# Substitutions in an antibody Fv directed at ribosomal protein uL24

The surface of bacterial large ribosomal subunit protein uL24 poses a problem of mixed chemistry. At the site considered here, charged side chains lie among cysteines, small residues and aliphatic groups on neighbouring strands and loops. An antibody must fit this surface while compensating for the water it displaces from polar groups.

Target sequence: MKMYRIRKDDKVMVIAGKDAGKIGKVLKILRKKDRVLVEKTNMVKRHMRPNPYAQQPGGIVEKEMPIHVSNVMVVCSACGKATRVGYKTIESEGKEKKVRFCKKCNEVME

Starting Fv: VH: EVKLQQSGAELVKPGASVKLSCTASGFTVTNNIIHWVKQRPGQGLEWIGRILLLIDNVKYDPKFQGKATITVDMYSNIAYLRLTSLTSEDTAVYYCGRLNVNDDEGLWGAGTTVTVSS VL: DIELTQSPSSVPVTLGESVSISCRSSTSLLYSNGNGFFYWFLQRPGQSPQLLIYYVSKRYSGVSDRFSGSGSGTDFTLRISRVEAGDFGVYYCLQRVRNIYTFGSGTKLEIK

The predicted pose of the binder on its target:
Amino acid sequence: MKMYRIRKDDKVMVIAGKDAGKIGKVLKILRKKDRVLVEKTNMVKRHMRPNPYAQQPGGIVEKEMPIHVSNVMVVCSACGKATRVGYKTIESEGKEKKVRFCKKCNEVME
Amino acid sequence: EVKLQQSGAELVKPGASVKLSCTASGFTVTNNIIHWVKQRPGQGLEWIGRILLLIDNVKYDPKFQGKATITVDMYSNIAYLRLTSLTSEDTAVYYCGRLNVNDDEGLWGAGTTVTVSS
Amino acid sequence: DIELTQSPSSVPVTLGESVSISCRSSTSLLYSNGNGFFYWFLQRPGQSPQLLIYYVSKRYSGVSDRFSGSGSGTDFTLRISRVEAGDFGVYYCLQRVRNIYTFGSGTKLEIK
């Protein structure tokens, strides 16, 4: 089973582009595209036409657009730094478990 | 100068709430891990919890869940500890501290004495 | 829950002596290199806690090399060489596991 370095609800820092330095929560992972949606990051504005049949008023709407996983780093909850993620197997309550760990502070992530 | 300045002593009645403050100078509380610690008279140190506001991450010792709430005001650079439903067991000195994980910059306030008395 | 048991609970020491303080964790560390999130603090009478050692063995800035930390797994030690008057107070170990921190019970270093 492939373990992704980024999971839903992770805090990530954008490391490239117009939003570089911003931190947001991962809302959704688009595995097939290697992209993630990050809360209040990579925002675009769309002009929406009114649609009376769907009871949708028009106007300007802001939406998050996907960001490629190579352009974000996970922020470690233990040390607060944007970090690369390692993997290791630990024993927890007598059971083996594969976990992520922070490469900057070595804390198990999650 | 880098320091943490804690609010003054509190005398409160049982059942009340209190909010203690911890003002940072020389660094930003948002980017640092701020801890709160309790010490009852004549007793050892008890960890209450800590906050890393940069990622909205707050952790508590389970025995303080529901008793303590840790927040930060990033505009004033102040960390807070709110204690509710006070009893005599809450009479203690409360310390705030900065303790980052891989950082050699441990820093502690002088403490705030809370006395719960009827 | 993690428990940190310090021993001894108090120790009288003559100035110039060396002393060791033990801290045992109910939970082993998860790292292969033996280093962990393990700290030592000194609280002098009437003062706030003061960081001495972090990351098992690293001295905080300005801390004398008379203080050394060591240990791995569940057993950790603070050694104080040539005890000075400023070393008296209560020593606490502190361990972090998955962002939960636990203080040890404390060891009082008393002047003889």
């Amino acid at each position: 089973m492939k373990m992704y370095r980024i999971r839903k609800d992770d805090k990530v820092m954008v490391i490239a582009g117009k939003d570089a330095g911003k931190i947001g929560k991962v809302l959704k992972i688009l595995r097939k595209k290697d992209r993630v949606l990050v809360e209040k990051t990579n925002m675009v504005k769309r002009h929406m036409r009114p649609n009376p049949y769907a009871q949708q008023p028009g106007g300007i709407v802001e939406k998050e657009m996907p960001i490629h996983v190579s352009n974000v780093m996970v922020v470690c909850s233990a040390c607060g730094k944007a970090t690369r993620v390692g993997y290791k197997t630990i024993e927890s309550e007598g059971k083996e478990k594969k976990v992520r760990f922070c490469k900057k502070c070595n804390e198990v992530m999650e | 100068e880098v320091k943490l300045q804690q609010s003054g002593a509190e005398l409160v009645k049982p059942g009340a709430s209190v909010k203690l403050s911890c003002t940072a100078s020389g660094f930003t509380v948002t980017n640092n891990i701020i801890h709160w610690v309790k010490q009852r008279p004549g007793q050892g140190l008890e960890w209450i919890g800590r906050i890393l506001l940069l990622i909205d991450n707050v952790k508590y010792d389970p025995k303080f869940q529901g008793k303590a709430t840790i927040t930060v005001d990033m505009y004033s650079n102040i960390a807070y500890l709110r204690l509710t439903s006070l009893t005599s067991e809450d009479t203690a000195v409360y310390y705030c501290g900065r303790l980052n994980v891989n950082d050699d910059e441990g820093l502690w306030g002088a403490g705030t004495t809370v006395t719960v008395s009827s | 829950d993690i428990e940190l048991t310090q021993s001894p609970s108090s120790v009288p020491v003559t100035l110039g002596e060396s002393v060791s303080i033990s801290c045992r964790s109910s939970t082993s560390l998860l790292y292969s290199n033996g280093n962990g999130f393990f700290y030592w603090f000194l609280q002098r009478p009437g003062q706030s806690p003061q960081l001495l050692i972090y990351y098992v063995s690293k001295r905080y800035s300005g801390v004398s090399d008379r203080f050394s930390g060591s240990g791995s797994g569940t057993d950790f030690t603070l050694r104080i060489s040539r005890v000075e008057a400023g070393d008296f107070g209560v020593y606490y170990c502190l361990q972090r596991v998955r962002n939960i921190y636990t203080f040890g019970s404390g060891t009082k270093l008393e002047i003889k």

Residues are numbered sequentially along each chain. Those marked HC or LC belong to the antibody's heavy or light chain, and unmarked residues belong to the target. Each candidate is compared with the template, the best design so far. All structures and binding outcomes are computer predictions, not measurements.

## HC N31K, HC D56E and LC Y31L

In the starting design, HC Asn31 has no stable target contact, HC Asp56 forms a salt bridge with Lys11, and LC Tyr31 grazes Lys88. Substituting all three is predicted to be neutral, and the template is unchanged. HC Glu56 keeps the bridge, while neither HC Lys31 nor LC Leu31 engages the target, so the interface chemistry is largely conserved.

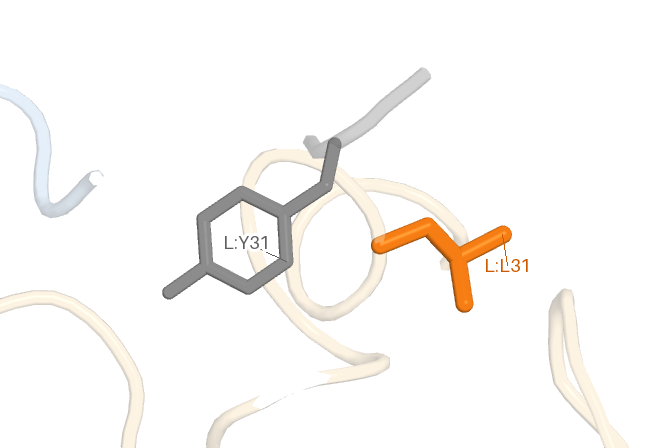
LC Y31L, with the old side chain gray and the new one orange; target residues, blue in these close-ups, are too distant to be drawn here. Only one of the repeated predictions is pictured each time, with dashes for its possible hydrogen bonds; the description keeps to bonds found in a majority of the models.

## HC I55S, LC L30D and LC Y55R

HC Ile55 lies against Lys11, Val75 and Ser77 and makes a backbone hydrogen bond to Lys11. LC Leu30 and LC Tyr55 only brush Ile90 and Asn106, respectively. Computed binding goes down sharply, and no reliable complex emerges. Serine could keep the backbone bond but offers little nonpolar surface, a plausible cost, although the two new charges may also matter.

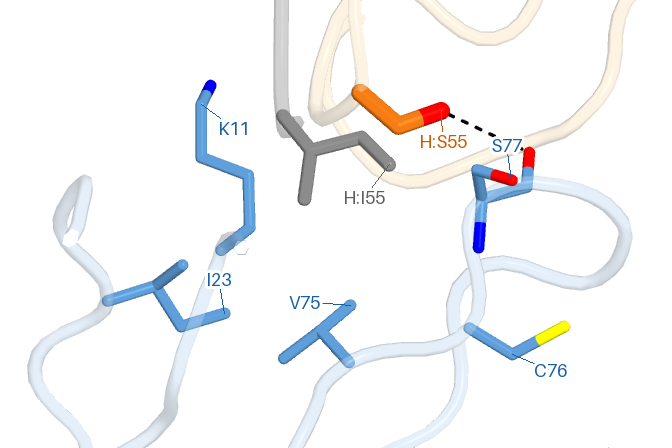
HC I55S beside Lys11, Ile23, Val75, Cys76 and Ser77.

## HC N32Y, HC I33L, HC N102E and LC Y31L

HC Ile33 rests on Cys79, and HC Asn102 touches Cys105 and hydrogen-bonds to the Lys104 backbone. HC Asn32 has no lasting contact, and LC Tyr31 grazes Lys88. The set is predicted to be beneficial and becomes the template.

HC Leu33 retains Cys79, while HC Glu102 gives up the hydrogen bond and lies across Cys79 and Cys105. HC Val101 leaves Cys79, and HC Asp103 gains a salt bridge with Lys81. HC Tyr32 and LC Leu31 add little contact. The rearranged CDR-H3 loop may explain the gain, but no single substitution can be credited.

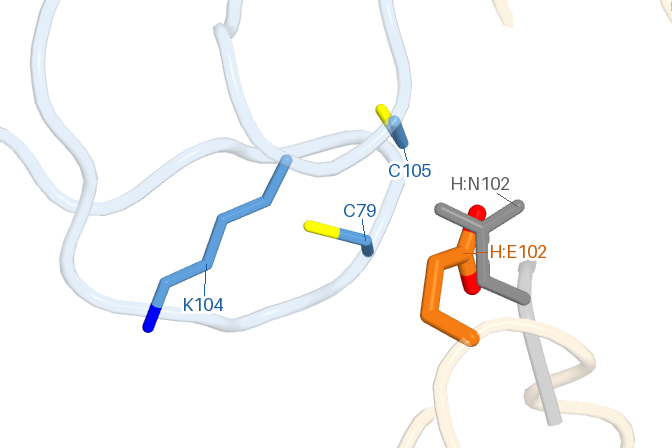
HC N102E with Cys79, Lys104 and Cys105.

## HC N57D, HC N100D and LC F38L

In the new template, HC Asn100 hydrogen-bonds to the Cys79 backbone, HC Asn57 skims Ser77, and LC Phe38 makes no persistent contact. With these substitutions, computed binding goes down. HC Asp57 still skims Ser77, but HC Asp100 merely brushes Ala78, and HC Glu102 loses both cysteines. In this combination, the new charges apparently find no partner to offset the lost contacts.

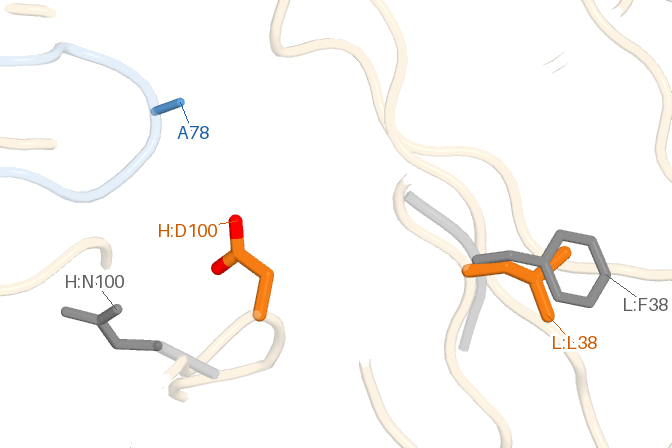
HC N100D and LC F38L, shown with Ala78.

## HC L33P, HC D56E, HC N57D and HC E102P

HC Leu33 contacts Cys79, and HC Glu102 contacts Cys79 and Cys105. HC Asp56 now only grazes Lys11, as HC Asn57 does Ser77. The candidate is predicted to be deleterious.

HC Pro33 keeps Cys79, but HC Pro102 holds only Cys105, and the antibody shifts. HC Glu105 replaces HC Asp103 as the partner of Lys81, and LC Asn99 loses Ala78. HC Leu52 gains Ser77 and LC Leu31 gains Ile90. Proline restricts the backbone, so the loops may be forced into a poorer fit.

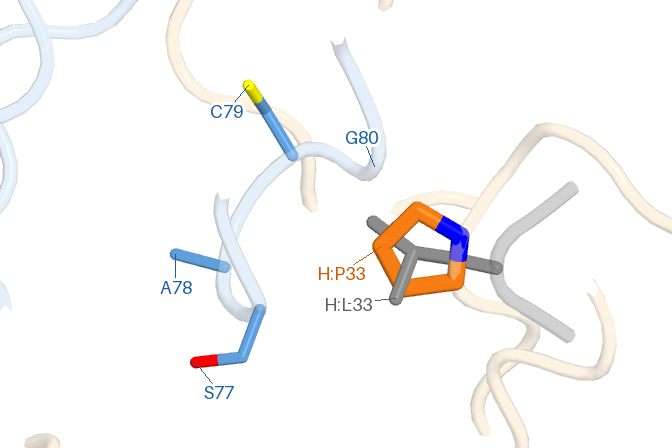
HC L33P near Ser77, Ala78, Cys79 and Gly80.

## HC I55L, LC F37W, LC R96Y and LC Y101D

HC Ile55 covers Lys11, Val75 and Ser77, and LC Phe37 lies against Asn106 and Glu107. LC Arg96 forms a salt bridge with Glu107, and LC Tyr101 brushes Ala78. The set is predicted to be strongly deleterious, with no dependable binding geometry. Tyrosine cannot replace the arginine's charge, and the reshaped hydrophobic side chains may add to the loss.

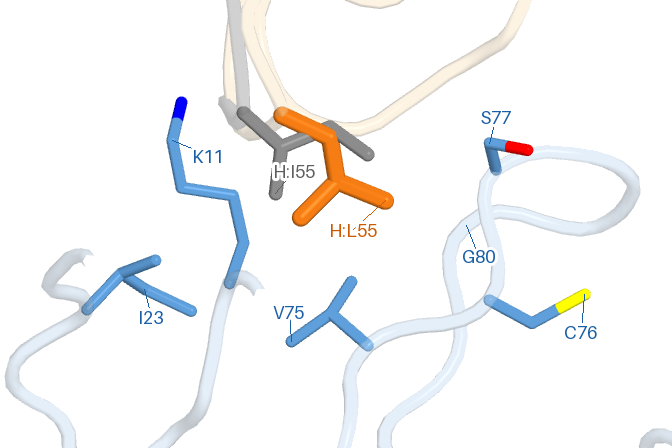
HC I55L among Lys11, Ile23, Val75 and Ser77.

## HC L33W, HC L54I, HC D56E and LC R96V

HC Leu33 meets Cys79, HC Leu54 meets Ile23, HC Asp56 grazes Lys11, and LC Arg96 pairs with Glu107. Computed binding goes down steeply, leaving the complex unresolved. Valine removes the charge pairing, and tryptophan may crowd Cys79. HC D56E, present in the neutral candidate, is a less likely cause.

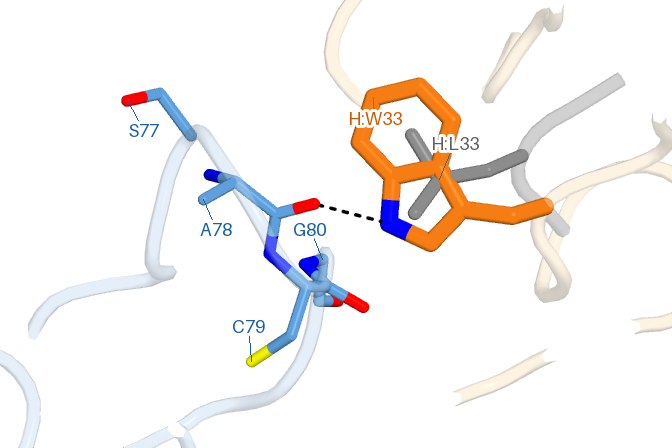
HC L33W beside the segment from Ser77 to Gly80.

## HC I55T, LC N33Y and LC R96L

These substitutions affect HC Ile55 on Lys11, Val75 and Ser77, LC Asn33 on Asn106, and the LC Arg96 bridge to Glu107. The predicted effect is severely deleterious, and the model cannot place the antibody with confidence. Threonine keeps isoleucine's branching but is smaller and more polar, and leucine is uncharged, so both chains may lose a foothold.

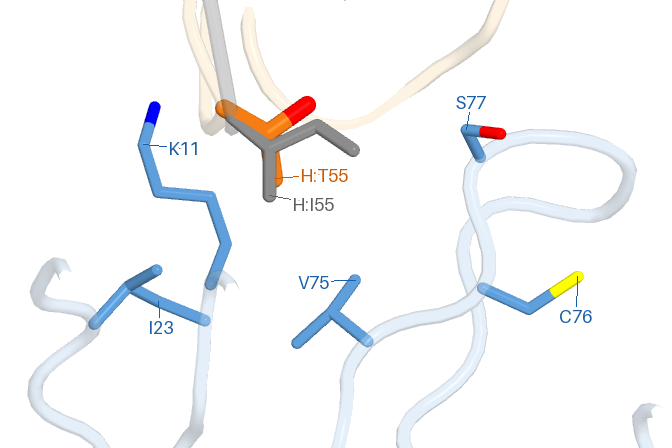
HC I55T with Lys11, Ile23, Val75 and Ser77.

## HC N31K, HC N100D and HC G106D

HC Asn100 hydrogen-bonds to the Cys79 backbone, whereas HC Asn31 and HC Gly106 have no regular target contact. Computed binding goes up, and this candidate becomes the template.

HC Asp100 now forms a salt bridge with Lys81, joining HC Asp103, and HC Glu102 lies against Cys79 and Lys81. HC Lys31 brushes Gly80, while HC Asp106 makes no stable contact. Acidic groups gathered around the lysine offer a likely explanation. However, HC N100D formed no such bridge in the earlier, deleterious combination, so its value seems to depend on the accompanying residues.

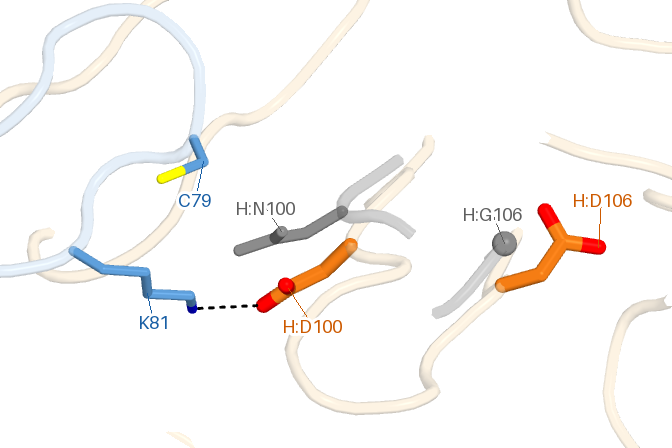
HC N100D and HC G106D, shown with Cys79 and Lys81.

## HC L54I, LC N99D and LC Y101P

HC Leu54 touches Ile23. LC Asn99 hydrogen-bonds to Ser77 and rests on Ala78, which LC Tyr101 also grazes. A large fall in computed binding follows, with no trustworthy structure. Aspartate lacks the amide's hydrogen-bond donor and proline may distort CDR-L3, though the altered branching at HC 54 could contribute.

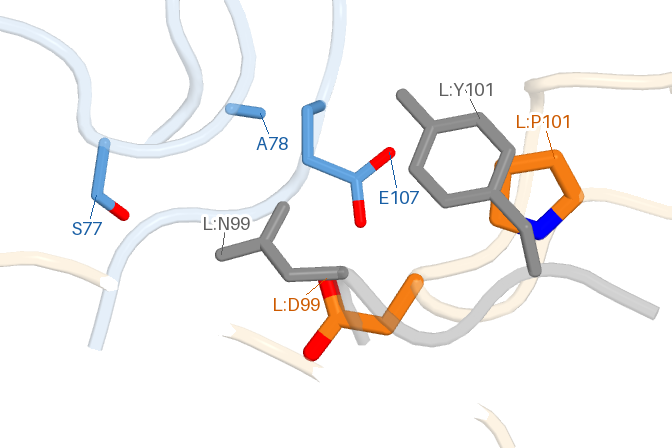
LC N99D and LC Y101P with Ser77, Ala78 and Glu107.

## HC R50L, HC E102Y and LC S32G

HC Arg50 hydrogen-bonds to the Ser77 backbone, HC Glu102 lies on Cys79 and Lys81, and LC Ser32 skims Ile90. This candidate is predicted to be strongly deleterious, and its position on the target is uncertain. Leucine's side chain cannot donate a hydrogen bond, and tyrosine removes a negative charge near Lys81; either could be responsible.

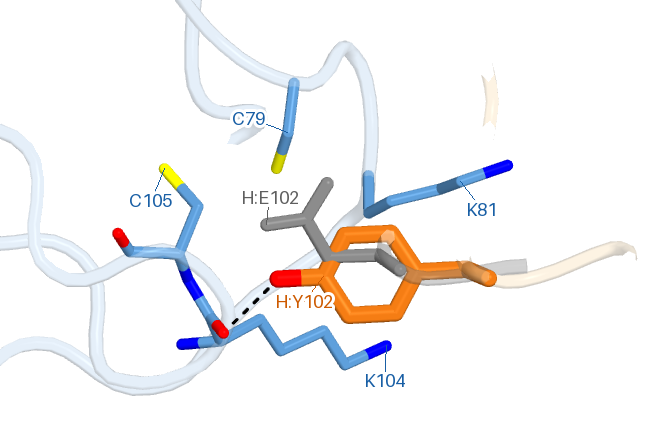
HC E102Y among Cys79, Lys81, Lys104 and Cys105.

## HC Y32N, HC L52N, HC L54T and LC F37Y

HC Tyr32 now brushes Lys81, HC Leu52 covers Gly80, HC Leu54 meets Ile23, and LC Phe37 lies on Asn106 and Glu107. Computed binding goes down markedly, without a credible complex. Replacing both leucines with polar residues probably weakens the nonpolar face of CDR-H2, although the other substitutions cannot be excluded.

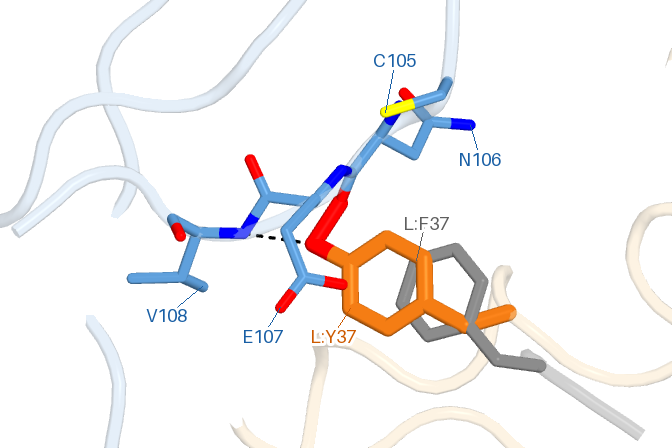
LC F37Y beside Cys105, Asn106, Glu107 and Val108.

## HC L33I, HC L52F and LC F37Y

The original side chains contact Cys79, Gly80, and Asn106 and Glu107, respectively. Their replacement is predicted to be highly deleterious, and no convincing arrangement is found. The starting design accommodates HC Ile33, which points tentatively to crowding by HC Phe52 or a poorly placed hydroxyl on LC Tyr37.

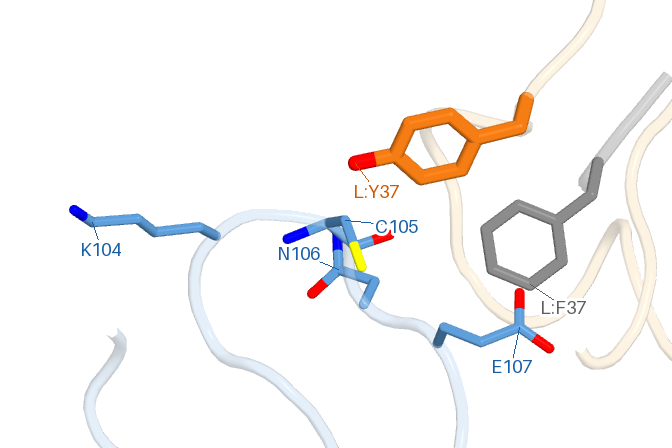
LC F37Y with the segment from Lys104 to Glu107.

## HC N57S, LC S32K and LC R96K

HC Asn57 and LC Ser32 lightly touch Ser77 and Ile90, respectively, and LC Arg96 pairs with Glu107. Computed binding goes down substantially.

LC Lys96 keeps the salt bridge and HC Ser57 still grazes Ser77, but LC Lys32 has no stable contact. LC Asn99 loses its hydrogen bond to Ser77, and HC Glu102 leaves Cys79. Retaining the charge is thus insufficient here. Arginine's broader guanidinium group may help position the neighbouring residues, but this candidate does not isolate it.

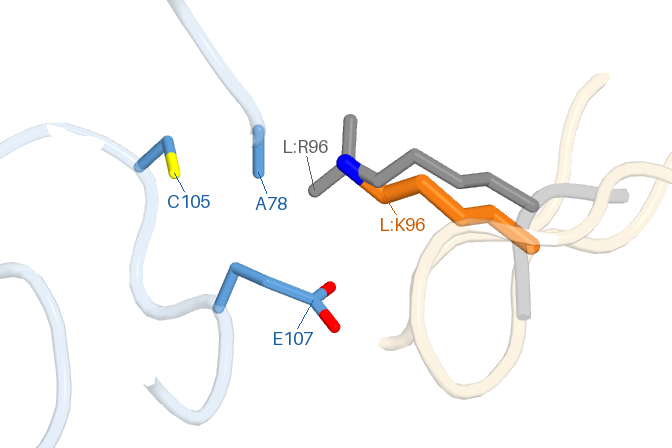
LC R96K near Ala78, Cys105 and Glu107.

## HC D56P, HC D100S, LC L31I and LC S32H

HC Asp100 bridges to Lys81, while HC Asp56, LC Leu31 and LC Ser32 make marginal contact with Lys11, Glu91 and Ile90, respectively. The prediction is strongly deleterious and yields no well-defined complex. Serine forfeits the salt bridge, and proline may disturb the backbone of neighbouring HC Ile55.

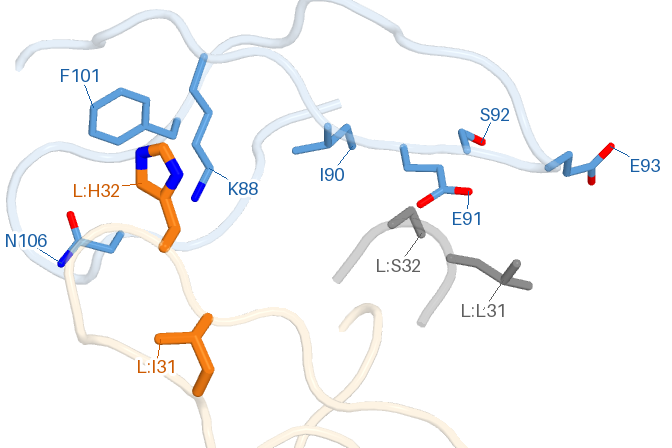
LC S32H and LC L31I with Lys88, Ile90, Glu91 and Asn106.

## HC R50I, HC D103G, LC S32N and LC F37G

HC Arg50 bonds to the Ser77 backbone, HC Asp103 pairs with Lys81, LC Ser32 skims Ile90, and LC Phe37 covers Asn106 and Glu107. Computed binding goes down sharply.

Of the new residues, only LC Asn32 engages the target, at Asn106. The antibody shifts, bringing HC Asn57 into a hydrogen bond with the Ser77 backbone and HC Val101 onto Cys79 and Cys105. Meanwhile, HC Asp100 loses Lys81, HC Glu102 loses Cys79, and LC Asn99 loses its bond to Ser77. The new contacts apparently cannot compensate.

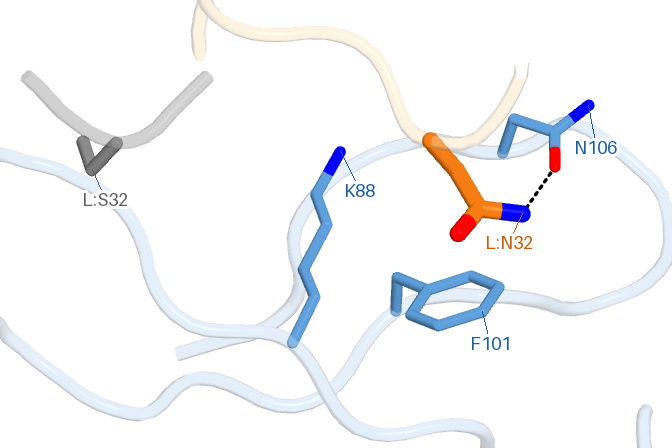
LC S32N near Lys88, Phe101 and Asn106.

## HC L33F, HC L54V, HC D103T and LC R96L

The two leucines contact Cys79 and Ile23, while HC Asp103 and LC Arg96 pair with Lys81 and Glu107, respectively. This set is predicted to be severely deleterious, with no reliable placement. Removing charged partners on both chains is a likely cause, perhaps compounded by a poorer nonpolar fit.

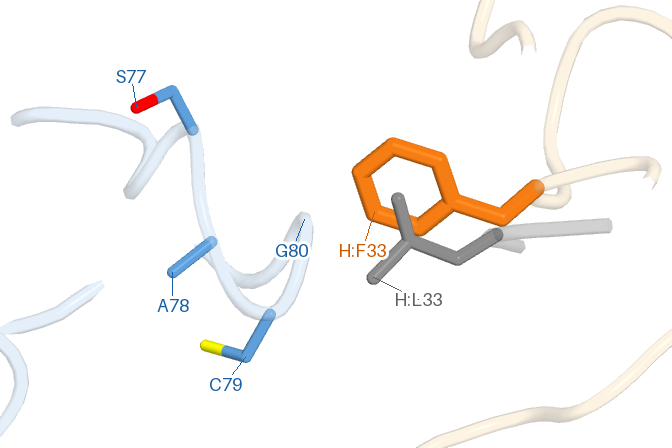
HC L33F beside Ser77, Ala78, Cys79 and Gly80.

## HC K31T, HC E102A and LC Y55I

HC Glu102 lies on Cys79 and Lys81, while HC Lys31 grazes Gly80 and LC Tyr55 grazes Cys105. Computed binding goes down by a wide margin. HC Thr31 still brushes Gly80, but HC Ala102 and LC Ile55 lose contact, and the bridge from HC Asp100 to Lys81 disappears. The glutamate may therefore help organise CDR-H3 as well as touching the target.

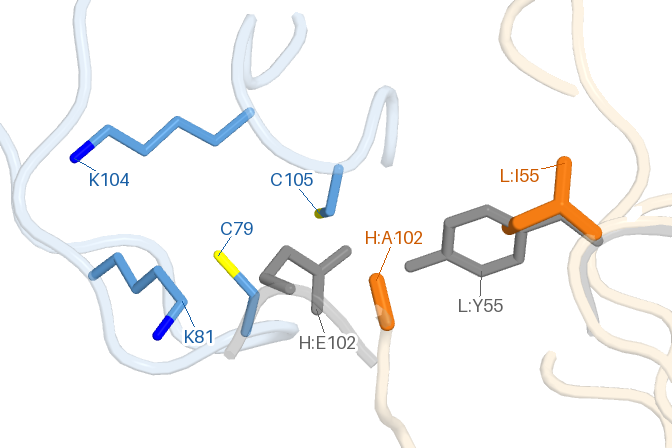
HC E102A and LC Y55I with Cys79, Lys81, Lys104 and Cys105.

## The resulting design and the preferences of the site

The best design carries HC N31K, N32Y, I33L, N100D, N102E and G106D, together with LC Y31L. Its predicted binding is much better than that of the starting Fv, although the modelled interface is only moderately confident.

Final Fv: VH: EVKLQQSGAELVKPGASVKLSCTASGFTVTKYLIHWVKQRPGQGLEWIGRILLLIDNVKYDPKFQGKATITVDMYSNIAYLRLTSLTSEDTAVYYCGRLDVEDDEDLWGAGTTVTVSS VL: DIELTQSPSSVPVTLGESVSISCRSSTSLLLSNGNGFFYWFLQRPGQSPQLLIYYVSKRYSGVSDRFSGSGSGTDFTLRISRVEAGDFGVYYCLQRVRNIYTFGSGTKLEIK

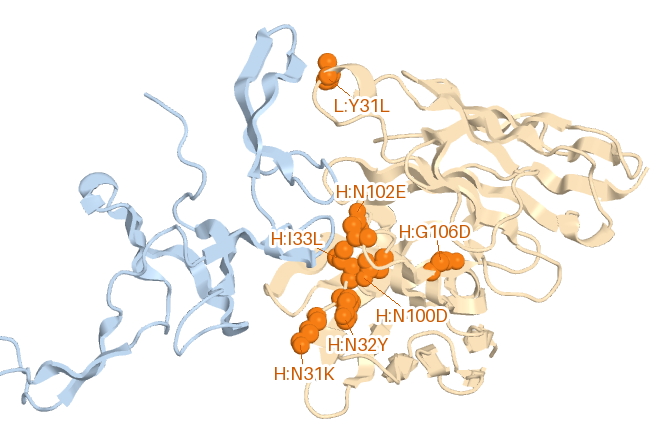
The final complex, with the target pale blue, the antibody pale orange, and side chains that differ from the start as orange spheres.

Because substitutions come in groups, preferences at single positions remain inferences. The predictions favor an acidic CDR-H3 around Lys81, with aspartates at HC 100 and 103 and glutamate at HC 102, which also covers Cys79. These acids may offset the like charge of HC Arg98 nearby. Glu107 is best matched by LC Arg96, with LC Phe37 lying against it and Asn106.

Elsewhere, the predictions favor medium-sized aliphatic side chains: HC Leu33 on Cys79, HC Leu52 on Gly80, HC Leu54 on Ile23, and HC Ile55 on Lys11, Val75 and Ser77. Ser77 also calls for hydrogen-bonding partners, supplied by HC Arg50 and LC Asn99. They disfavor combinations that remove these bonds or salt bridges, put prolines in the contact loops, or make the aliphatic contacts polar or aromatic. Even conservative replacements at these positions warrant caution.